# Mutation steps on a nanobody against PERMA_0362

The target was the UPF0102 protein PERMA_0362 from Persephonella marina.

Target sequence: MFSWIKGKEGEDKAVEYLRNSGYRILERNFRSRFGEIDIIAEDNGTIVIVEVRSKGSTGYGYPEESIDHKKVRKIIKTAQFYLLKRDIKGKQVRFDIISIVNNNIFHIKNAFDLDY

Starting nanobody, numbered sequentially along the chain: EVQLLESGGGLVQPGGSLRLSCAASGFTLSSTYMYWVRQAPGKGPEWVSTISGRRGSTYYADSVKGRFTISRDNSKNTLYLQMNSLRAEDTAVYYCAKLVFTYDDILFLYRGQGTLVTVSS

Folding the sequences together gives this model.
């Protein structure tokens, strides 16, 4: 059972976790007209786009009947804008989710990719 | 209605193998990112593996690389986790999972009830 909570405290814990795991933090709260990315990091040359979720519940999901994945597409578009704006070329890009419940960190690597 | 049903867990000796299954309904596996996650007794959840949608690219946690293989059978709408060279630290409840969205555009990980794997002499 997994839960997602979002907030500044959760984002700070995710940054600390990533730094302790050897990631370099490039940006936080990067915004575009398409959306916002919580954390952008680098892991051994790979650009890692991180969505932080800190919900207090880990119950069975109540999925939306229309699963259109708009949130994921917004994250992808914002990441593409970031790469263009920072003139980043030739690097691999990975999308991770970090879930924080109380003090427990759950890190899903490669939760999705650009081909979503 | 989306449903995920894990099976194939059990008691196995170290060095042994198990294949977990996840029967999916209410959506098409072949176009959906799917995950295996596990939770050992008294510990938080741990991501194990990802399989991408259409491409079927696979990714693994460092703790299981080379020992575990995620796959799917689209004709049966079933996800698998082949676990080889099992160790005591692999003991956990294993869940298959997918991303879902609420109507407020909140990302959320939906999982089944899980299947218990015990690795013990």
């Amino acid at each position: 059972m997994f839960s997602w909570i979002k907030g500044k405290e959760g984002e700070d814990k995710a940054v600390e976790y990533l730094r302790n795991s050897g990631y370099r933090i490039l940006e936080r709260n990067f915004r575009s007209r398409f959306g916002e990315i919580d954390i952008i990091a680098e892991d051994n040359g790979t650009i890692v786009i991180v969505e932080v979720r800190s919900k207090g519940s880990t119950g069975y999901g109540y999925p939306e009947e229309s699963i259109d994945h708009k949130k994921v597409r917004k994250i992808i578009k914002t990441a593409q804008f970031y790469l263009l704006k920072r003139d980043i070329k030739g690097k691999q890009v990975r999308f991770d989710i970090i879930s924080i419940v109380n003090n427990n960190i759950f890190h899903i690597k490669n939760a999705f990719d650009l081909d979503y | 209605e989306v449903q995920l049903l894990e099976s194939g867990g059990g008691l196995v000796q170290p060095g042994g193998s198990l294949r977990l299954s996840c029967a999916a309904s209410g959506f098409t596996l072949s176009s959906t990112y799917m995950y295996w996650v596990r939770q050992a007794p008294g510990k938080g959840p741990e991501w194990v593996s990802t399989i991408s949608g259409r491409r079927g690219s696979t990714y693994y946690a460092d703790s299981v690389k080379g020992r575990f293989t995620i796959s799917r059978d689209n004709s049966k709408n079933t996800l698998y986790l082949q676990m080889n060279s099992l160790r005591a630290e692999d003991t956990a409840v294993y869940y298959c999972a997918k991303l879902v969205f609420t109507y407020d555009d909140i990302l959320f990980l939906y999982r089944g009830q899980g299947t218990l794997v015990t690795v013990s002499s």

No binder here was made or assayed; all structures and binding effects are predictions.

Step 1. Tyr33Ile in CDR1 was paired with Thr50Tyr in CDR2. Tyr33 had touched target Ala111, Phe112, Asp113 and Tyr116, hydrogen bonding to Asp113, while Thr50 had grazed target Ile108 through Asn110. Put simply, the pair was predicted to make the binder stick far less tightly, and it was dropped. No reliable pose emerged. Tyrosine may have crowded position 50, but the two effects could not be separated.

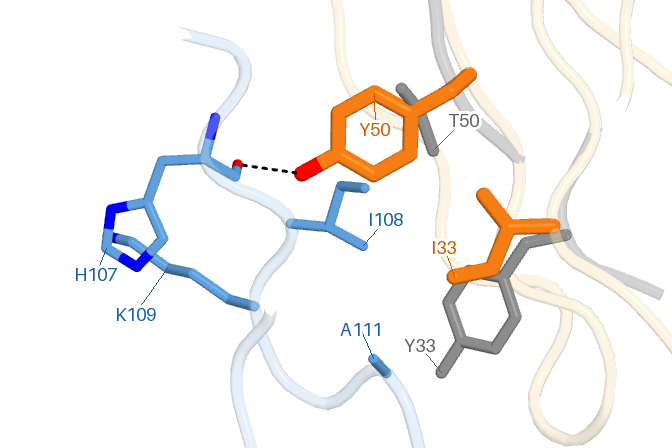
Tyr33Ile and Thr50Tyr near target Ile108, Lys109 and Ala111, with the old binder overlaid on the new pose, old side chains gray, new ones orange and target residues blue. These views use one predicted model apiece and draw its polar contacts as dashes; only those that persist from model to model count as bonds in the text.

Step 2. Tyr35Phe changed a CDR1 residue that lay against target Ile108 and Ala111 and hydrogen bonded to the Ala111 backbone. The predicted interface was about equal to that of the baseline, the best design so far, so Tyr35 stayed. Phenylalanine kept the packing without the bond, suggesting that the ring mattered more than its hydroxyl.

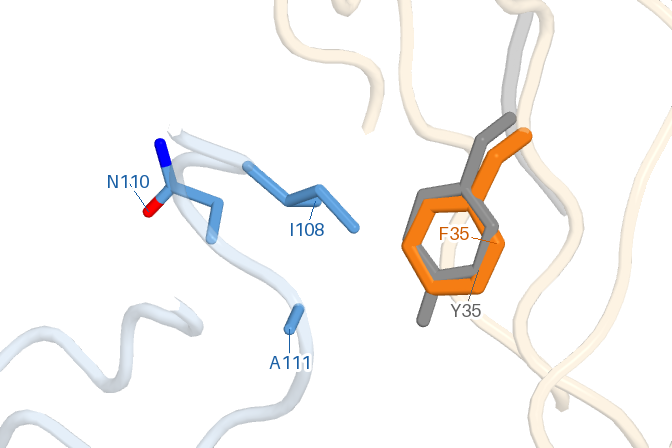
Tyr35Phe beside target Ile108, Asn110 and Ala111.

Step 3. Leu109Met altered a CDR3 contact with target Phe106 and Ile108. Its effect on binding was computed, and the call was neutral, leaving the baseline unchanged. Methionine kept both hydrophobic contacts, which probably made it an adequate substitute. New backbone hydrogen bonds with target Ser57 and Gly59 brought no evident gain.

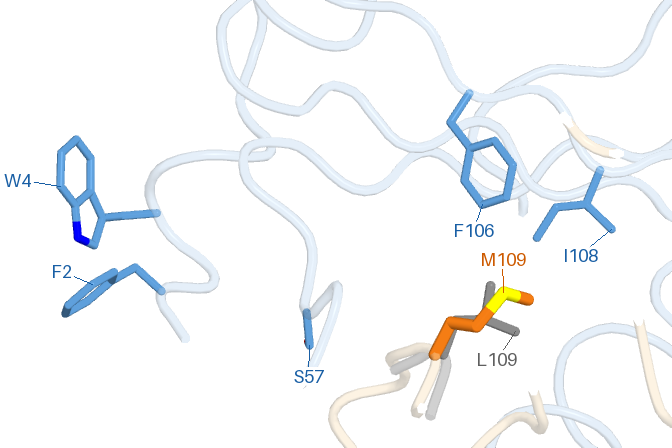
Leu109Met with target Ser57, Phe106 and Ile108.

Step 4. Phe101Val shrank a CDR3 side chain resting on the target helix at His69 and Val72. The variant complex was predicted to bind more tightly and became the baseline. Valine retained only the His69 contact. A smaller group may have sat more comfortably there, though the contacts alone did not explain the gain.

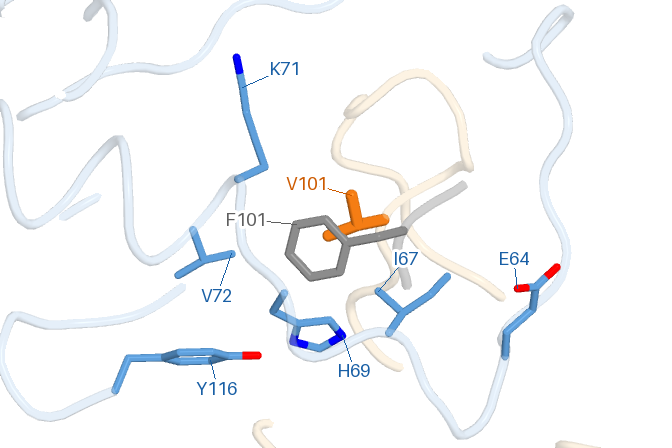
Phe101Val near target His69, Lys71 and Val72.

Step 5. Tyr59Gln replaced a CDR2 ring that leaned on target Asn110. Note on this mutation: it weakened predicted affinity and was discarded. Glutamine still reached Asn110, but the salt bridge from binder Arg55 to target Asp115 disappeared. That loss, or the missing flat aromatic surface, may have outweighed contacts gained elsewhere.

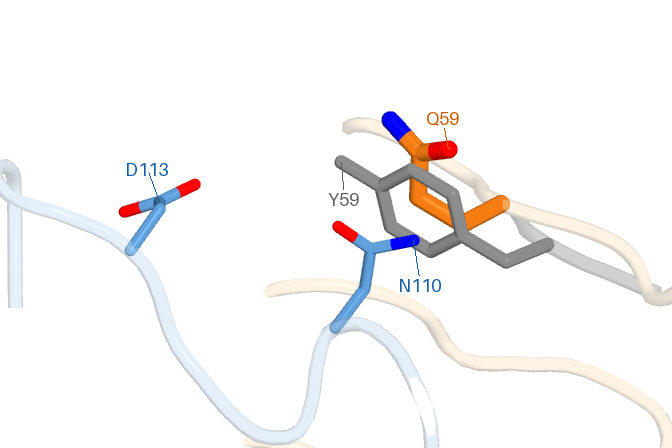
Tyr59Gln with target Asn110 and Asp113.

Step 6. Arg55Lys exchanged the CDR2 residue that formed the salt bridge with target Asp115. In short, the binder was expected to stick about as before, and Arg55 stayed. Lysine made the same bridge, so either positive group appeared to serve.

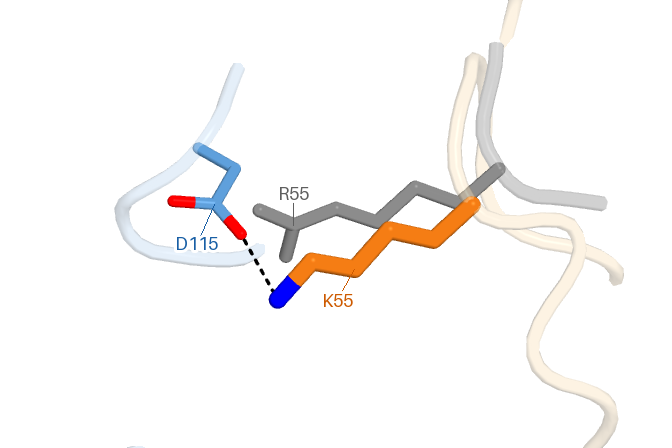
Arg55Lys beside target Asp115.

Step 7. Asp105Glu lengthened a CDR3 acid that touched target Lys71 and formed a salt bridge with Lys74. The modelled interface was on a par with the baseline, which was retained. Glutamate preserved both interactions, perhaps because the flexible lysines could accommodate its extra methylene.

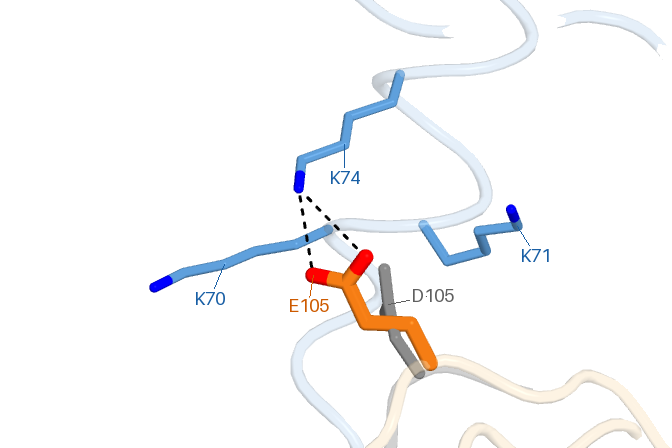
Asp105Glu with target Lys70, Lys71 and Lys74.

Step 8. Tyr33Ser removed the CDR1 ring that covered target Ala111, Phe112 and Tyr116 and hydrogen bonded to Asp113. The call on predicted binding was probably unfavorable, and the mutation was set aside. Serine made only a hydrogen bond to the Ala111 backbone, which may not have fully repaid the lost packing.

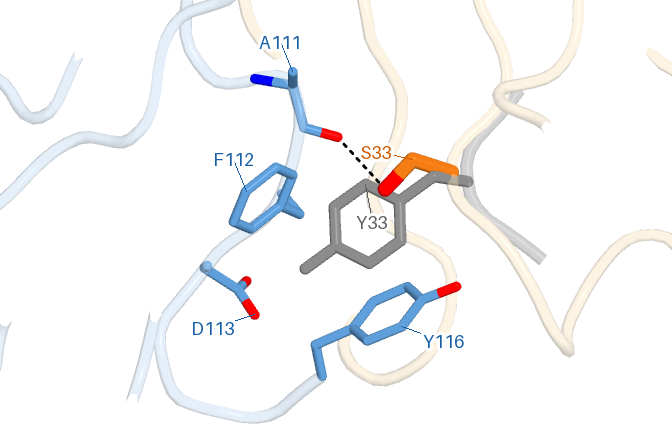
Tyr33Ser near target Ala111, Phe112, Asp113 and Tyr116.

Step 9. Tyr33Asn put an amide in place of the same ring and its contacts. This complex was predicted to bind about as tightly as the baseline, and it was not adopted. Like serine, asparagine bonded to the backbone of target Ala111. The ring therefore seemed replaceable, although the contacts at this position did not distinguish the two polar substitutes.

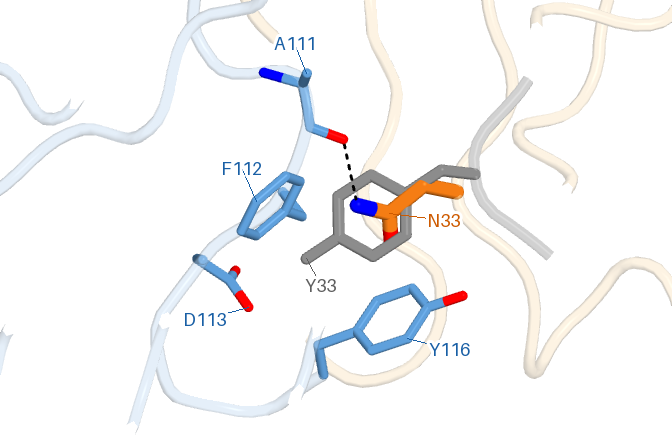
Tyr33Asn near target Ala111, Phe112, Asp113 and Tyr116.

Step 10. Thr102Ile changed a CDR3 residue with no consistent target partner. Noted for this step: predicted affinity fell, so Thr102 stayed. Isoleucine only brushed target Gly61 and Glu65, and binder Arg55 lost its bridge to target Asp115. The mutation may have disturbed the loop while adding hydrophobic surface with little to bury it against.

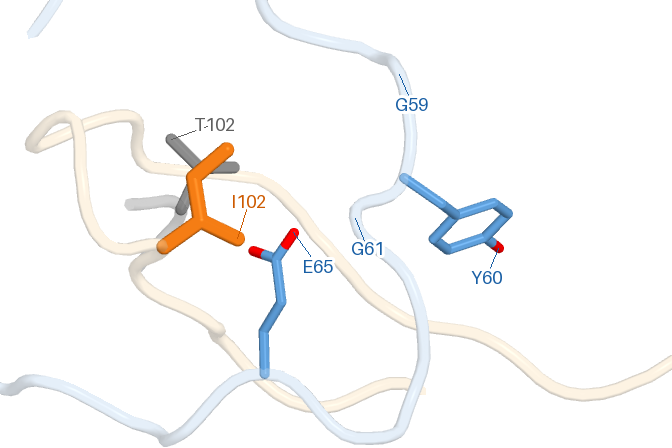
Thr102Ile with target Tyr60, Gly61 and Glu65.

Step 11. Leu109Ile moved the branch point of the CDR3 side chain lying on target strand residues Phe106 and Ile108. Put simply, it made the modelled binder stick more tightly, and it joined Val101 in the baseline. Isoleucine kept only Ile108, but binder Lys98 and Val101 gained hydrogen bonds to target Tyr62 and Ser66, respectively, and binder Val100 met target Glu65. Branching nearer the backbone may have helped position the loop.

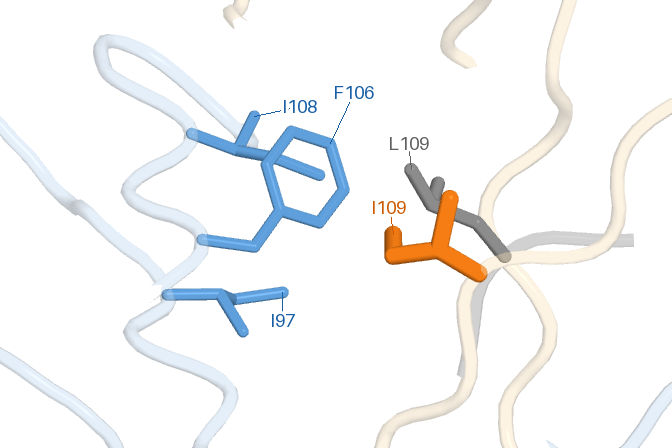
Leu109Ile beside target Ile97, Phe106 and Ile108.

Step 12. Val101Gly removed the side chain of a CDR3 residue that touched target His69 and bonded through its backbone to target Ser66. The predicted interface was worse than the baseline's, and Val101 stayed. Glycine barely reached target Ile67 through His69, the pose shifted, and binder Arg55 again lost its salt bridge. Reduced packing and a floppier loop were plausible causes.

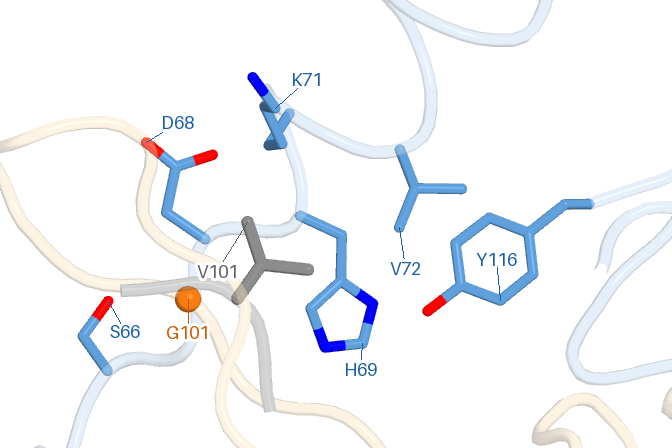
Val101Gly with target Ser66, Asp68, His69 and Val72.

Step 13. Ile106Gly stripped away a CDR3 side chain that rested against target Arg53. Its computed effect on binding was strongly unfavorable, and it was rejected. Glycine hardly touched Arg53, binder Lys98 lost its links to target Tyr62 and Glu65, and binder Thr50 lost a hydrogen bond to target Lys109. Isoleucine had probably supported the loop's shape as well as covering the arginine.

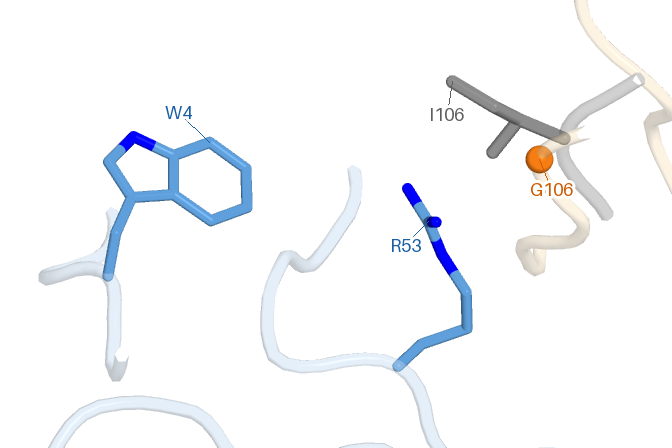
Ile106Gly near target Trp4 and Arg53.

Step 14. Tyr33Pro replaced the CDR1 tyrosine, which in this baseline touched target Phe112, Asp113 and Tyr116 and hydrogen bonded to Asp113. The resulting complex was predicted to bind more tightly, and the mutation was carried forward. Proline nestled against target Ala111, Phe112 and Tyr116, while binder Tyr103 gained contact with target Glu65. Proline's compact, rigid ring may have supplied nonpolar packing that serine and asparagine lacked, without tyrosine's bulk.

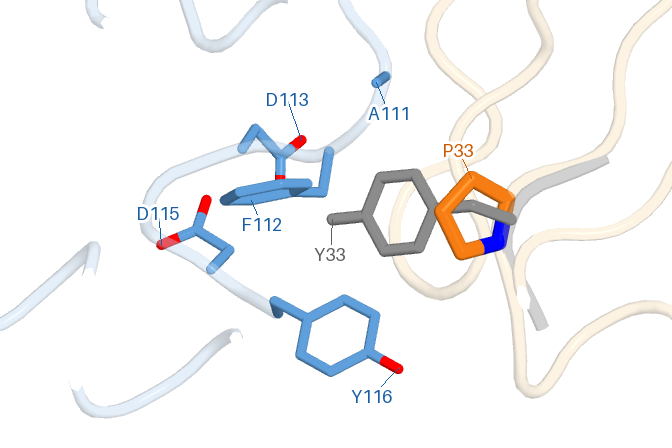
Tyr33Pro beside target Ala111, Phe112 and Tyr116.

Step 15. Phe108Arg put a charge where a CDR3 ring had lain along target Gly56, Ser57, Gly59 and Pro63. Note on this mutation: it lowered expected affinity and was not kept. Arginine touched target Arg53, Lys55 and Gly61, and binder Lys98 lost its bonds to target Tyr62 and Glu65. Repulsion from the two positive target residues was the likely cost.

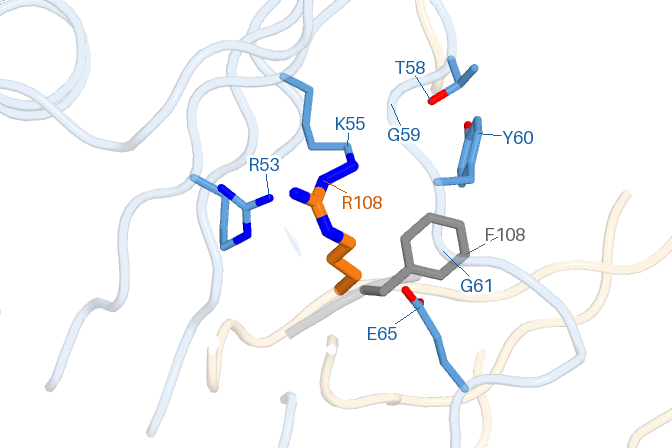
Phe108Arg with target Arg53, Lys55, Gly59 and Gly61.

Step 16. Tyr110Trp enlarged a CDR3 aromatic sitting on target Gly61 and Tyr62. The computed interface roughly matched the baseline's, so Tyr110 remained. Tryptophan covered the same two residues, suggesting that this loop offered little more to a larger ring.

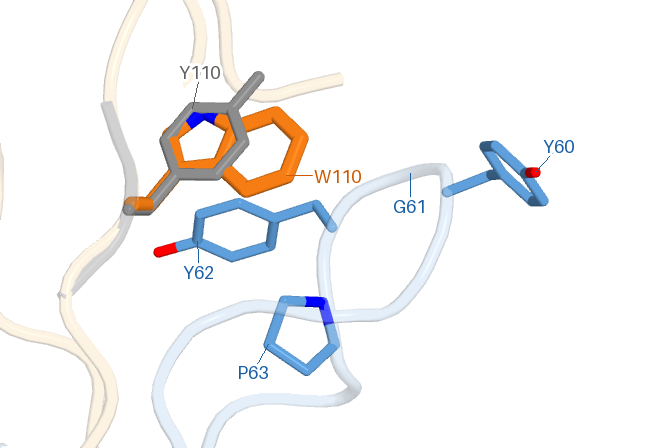
Tyr110Trp along target Tyr60, Gly61, Tyr62 and Pro63.

Step 17. Val101Pro and Tyr103Glu were made together in CDR3. Val101 had touched target His69 and Lys71, with a backbone bond to Ser66; Tyr103 had covered target Glu64 through Ser66, with a backbone bond to Glu64. The variant was predicted to bind more tightly than the baseline, and both mutations were kept. Pro101 met target His69 and Val72 and bonded backbone to backbone with Asp68, while Glu103 did so with target Ser66. This shifted pairing may have seated the loop better, despite bringing binder Asp104 near the like charge of target Glu65. Neither mutation could be credited alone.

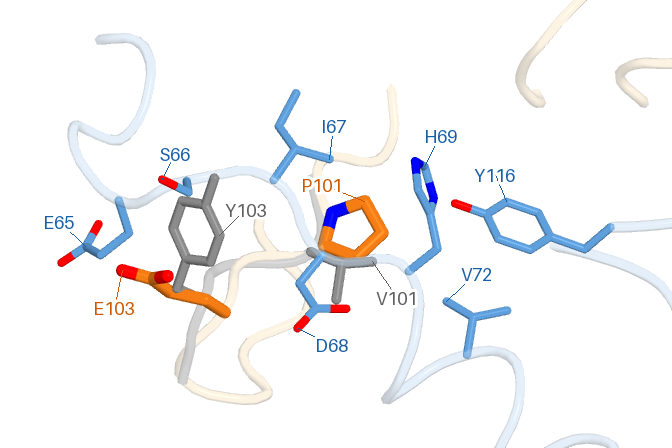
Val101Pro and Tyr103Glu with target Glu65, Ser66, Asp68, His69 and Val72.

The best design overall carried Tyr33Pro, Phe101Pro, Tyr103Glu and Leu109Ile. Its predicted binding was far better than the starting nanobody's, and its interface was modelled with confidence.

Final sequence: EVQLLESGGGLVQPGGSLRLSCAASGFTLSSTPMYWVRQAPGKGPEWVSTISGRRGSTYYADSVKGRFTISRDNSKNTLYLQMNSLRAEDTAVYYCAKLVPTEDDILFIYRGQGTLVTVSS

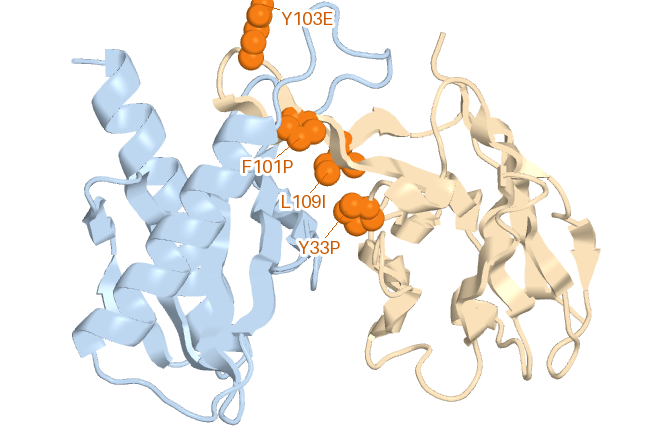
The whole final complex, with the target pale blue, the binder pale orange and side chains that differ from the start as orange spheres.

The predictions favored nonpolar cover for target Phe106, Ile108, Ala111, Phe112 and Tyr116. On the binder this meant proline at 33, an aromatic at 35 and isoleucine at 109, alongside the unvaried framework residues Val37, Pro45 and Trp47. In CDR2 they preferred tyrosine to glutamine at 59 and accepted either arginine or lysine at 55, opposite target Asp115.

In CDR3 they favored a compact nonpolar residue at 101 against target His69, with Pro101 and Glu103 together doing best and pairing with the target backbone. Isoleucine at 106 and phenylalanine at 108 were worth keeping, either acid served at 105 opposite target Lys74, and tyrosine or tryptophan served at 110. The predictions argued against glycine at binder positions 101 and 106, isoleucine at 102, a positive charge at 108 near target Arg53 and Lys55, and the combination of Tyr33Ile with Thr50Tyr.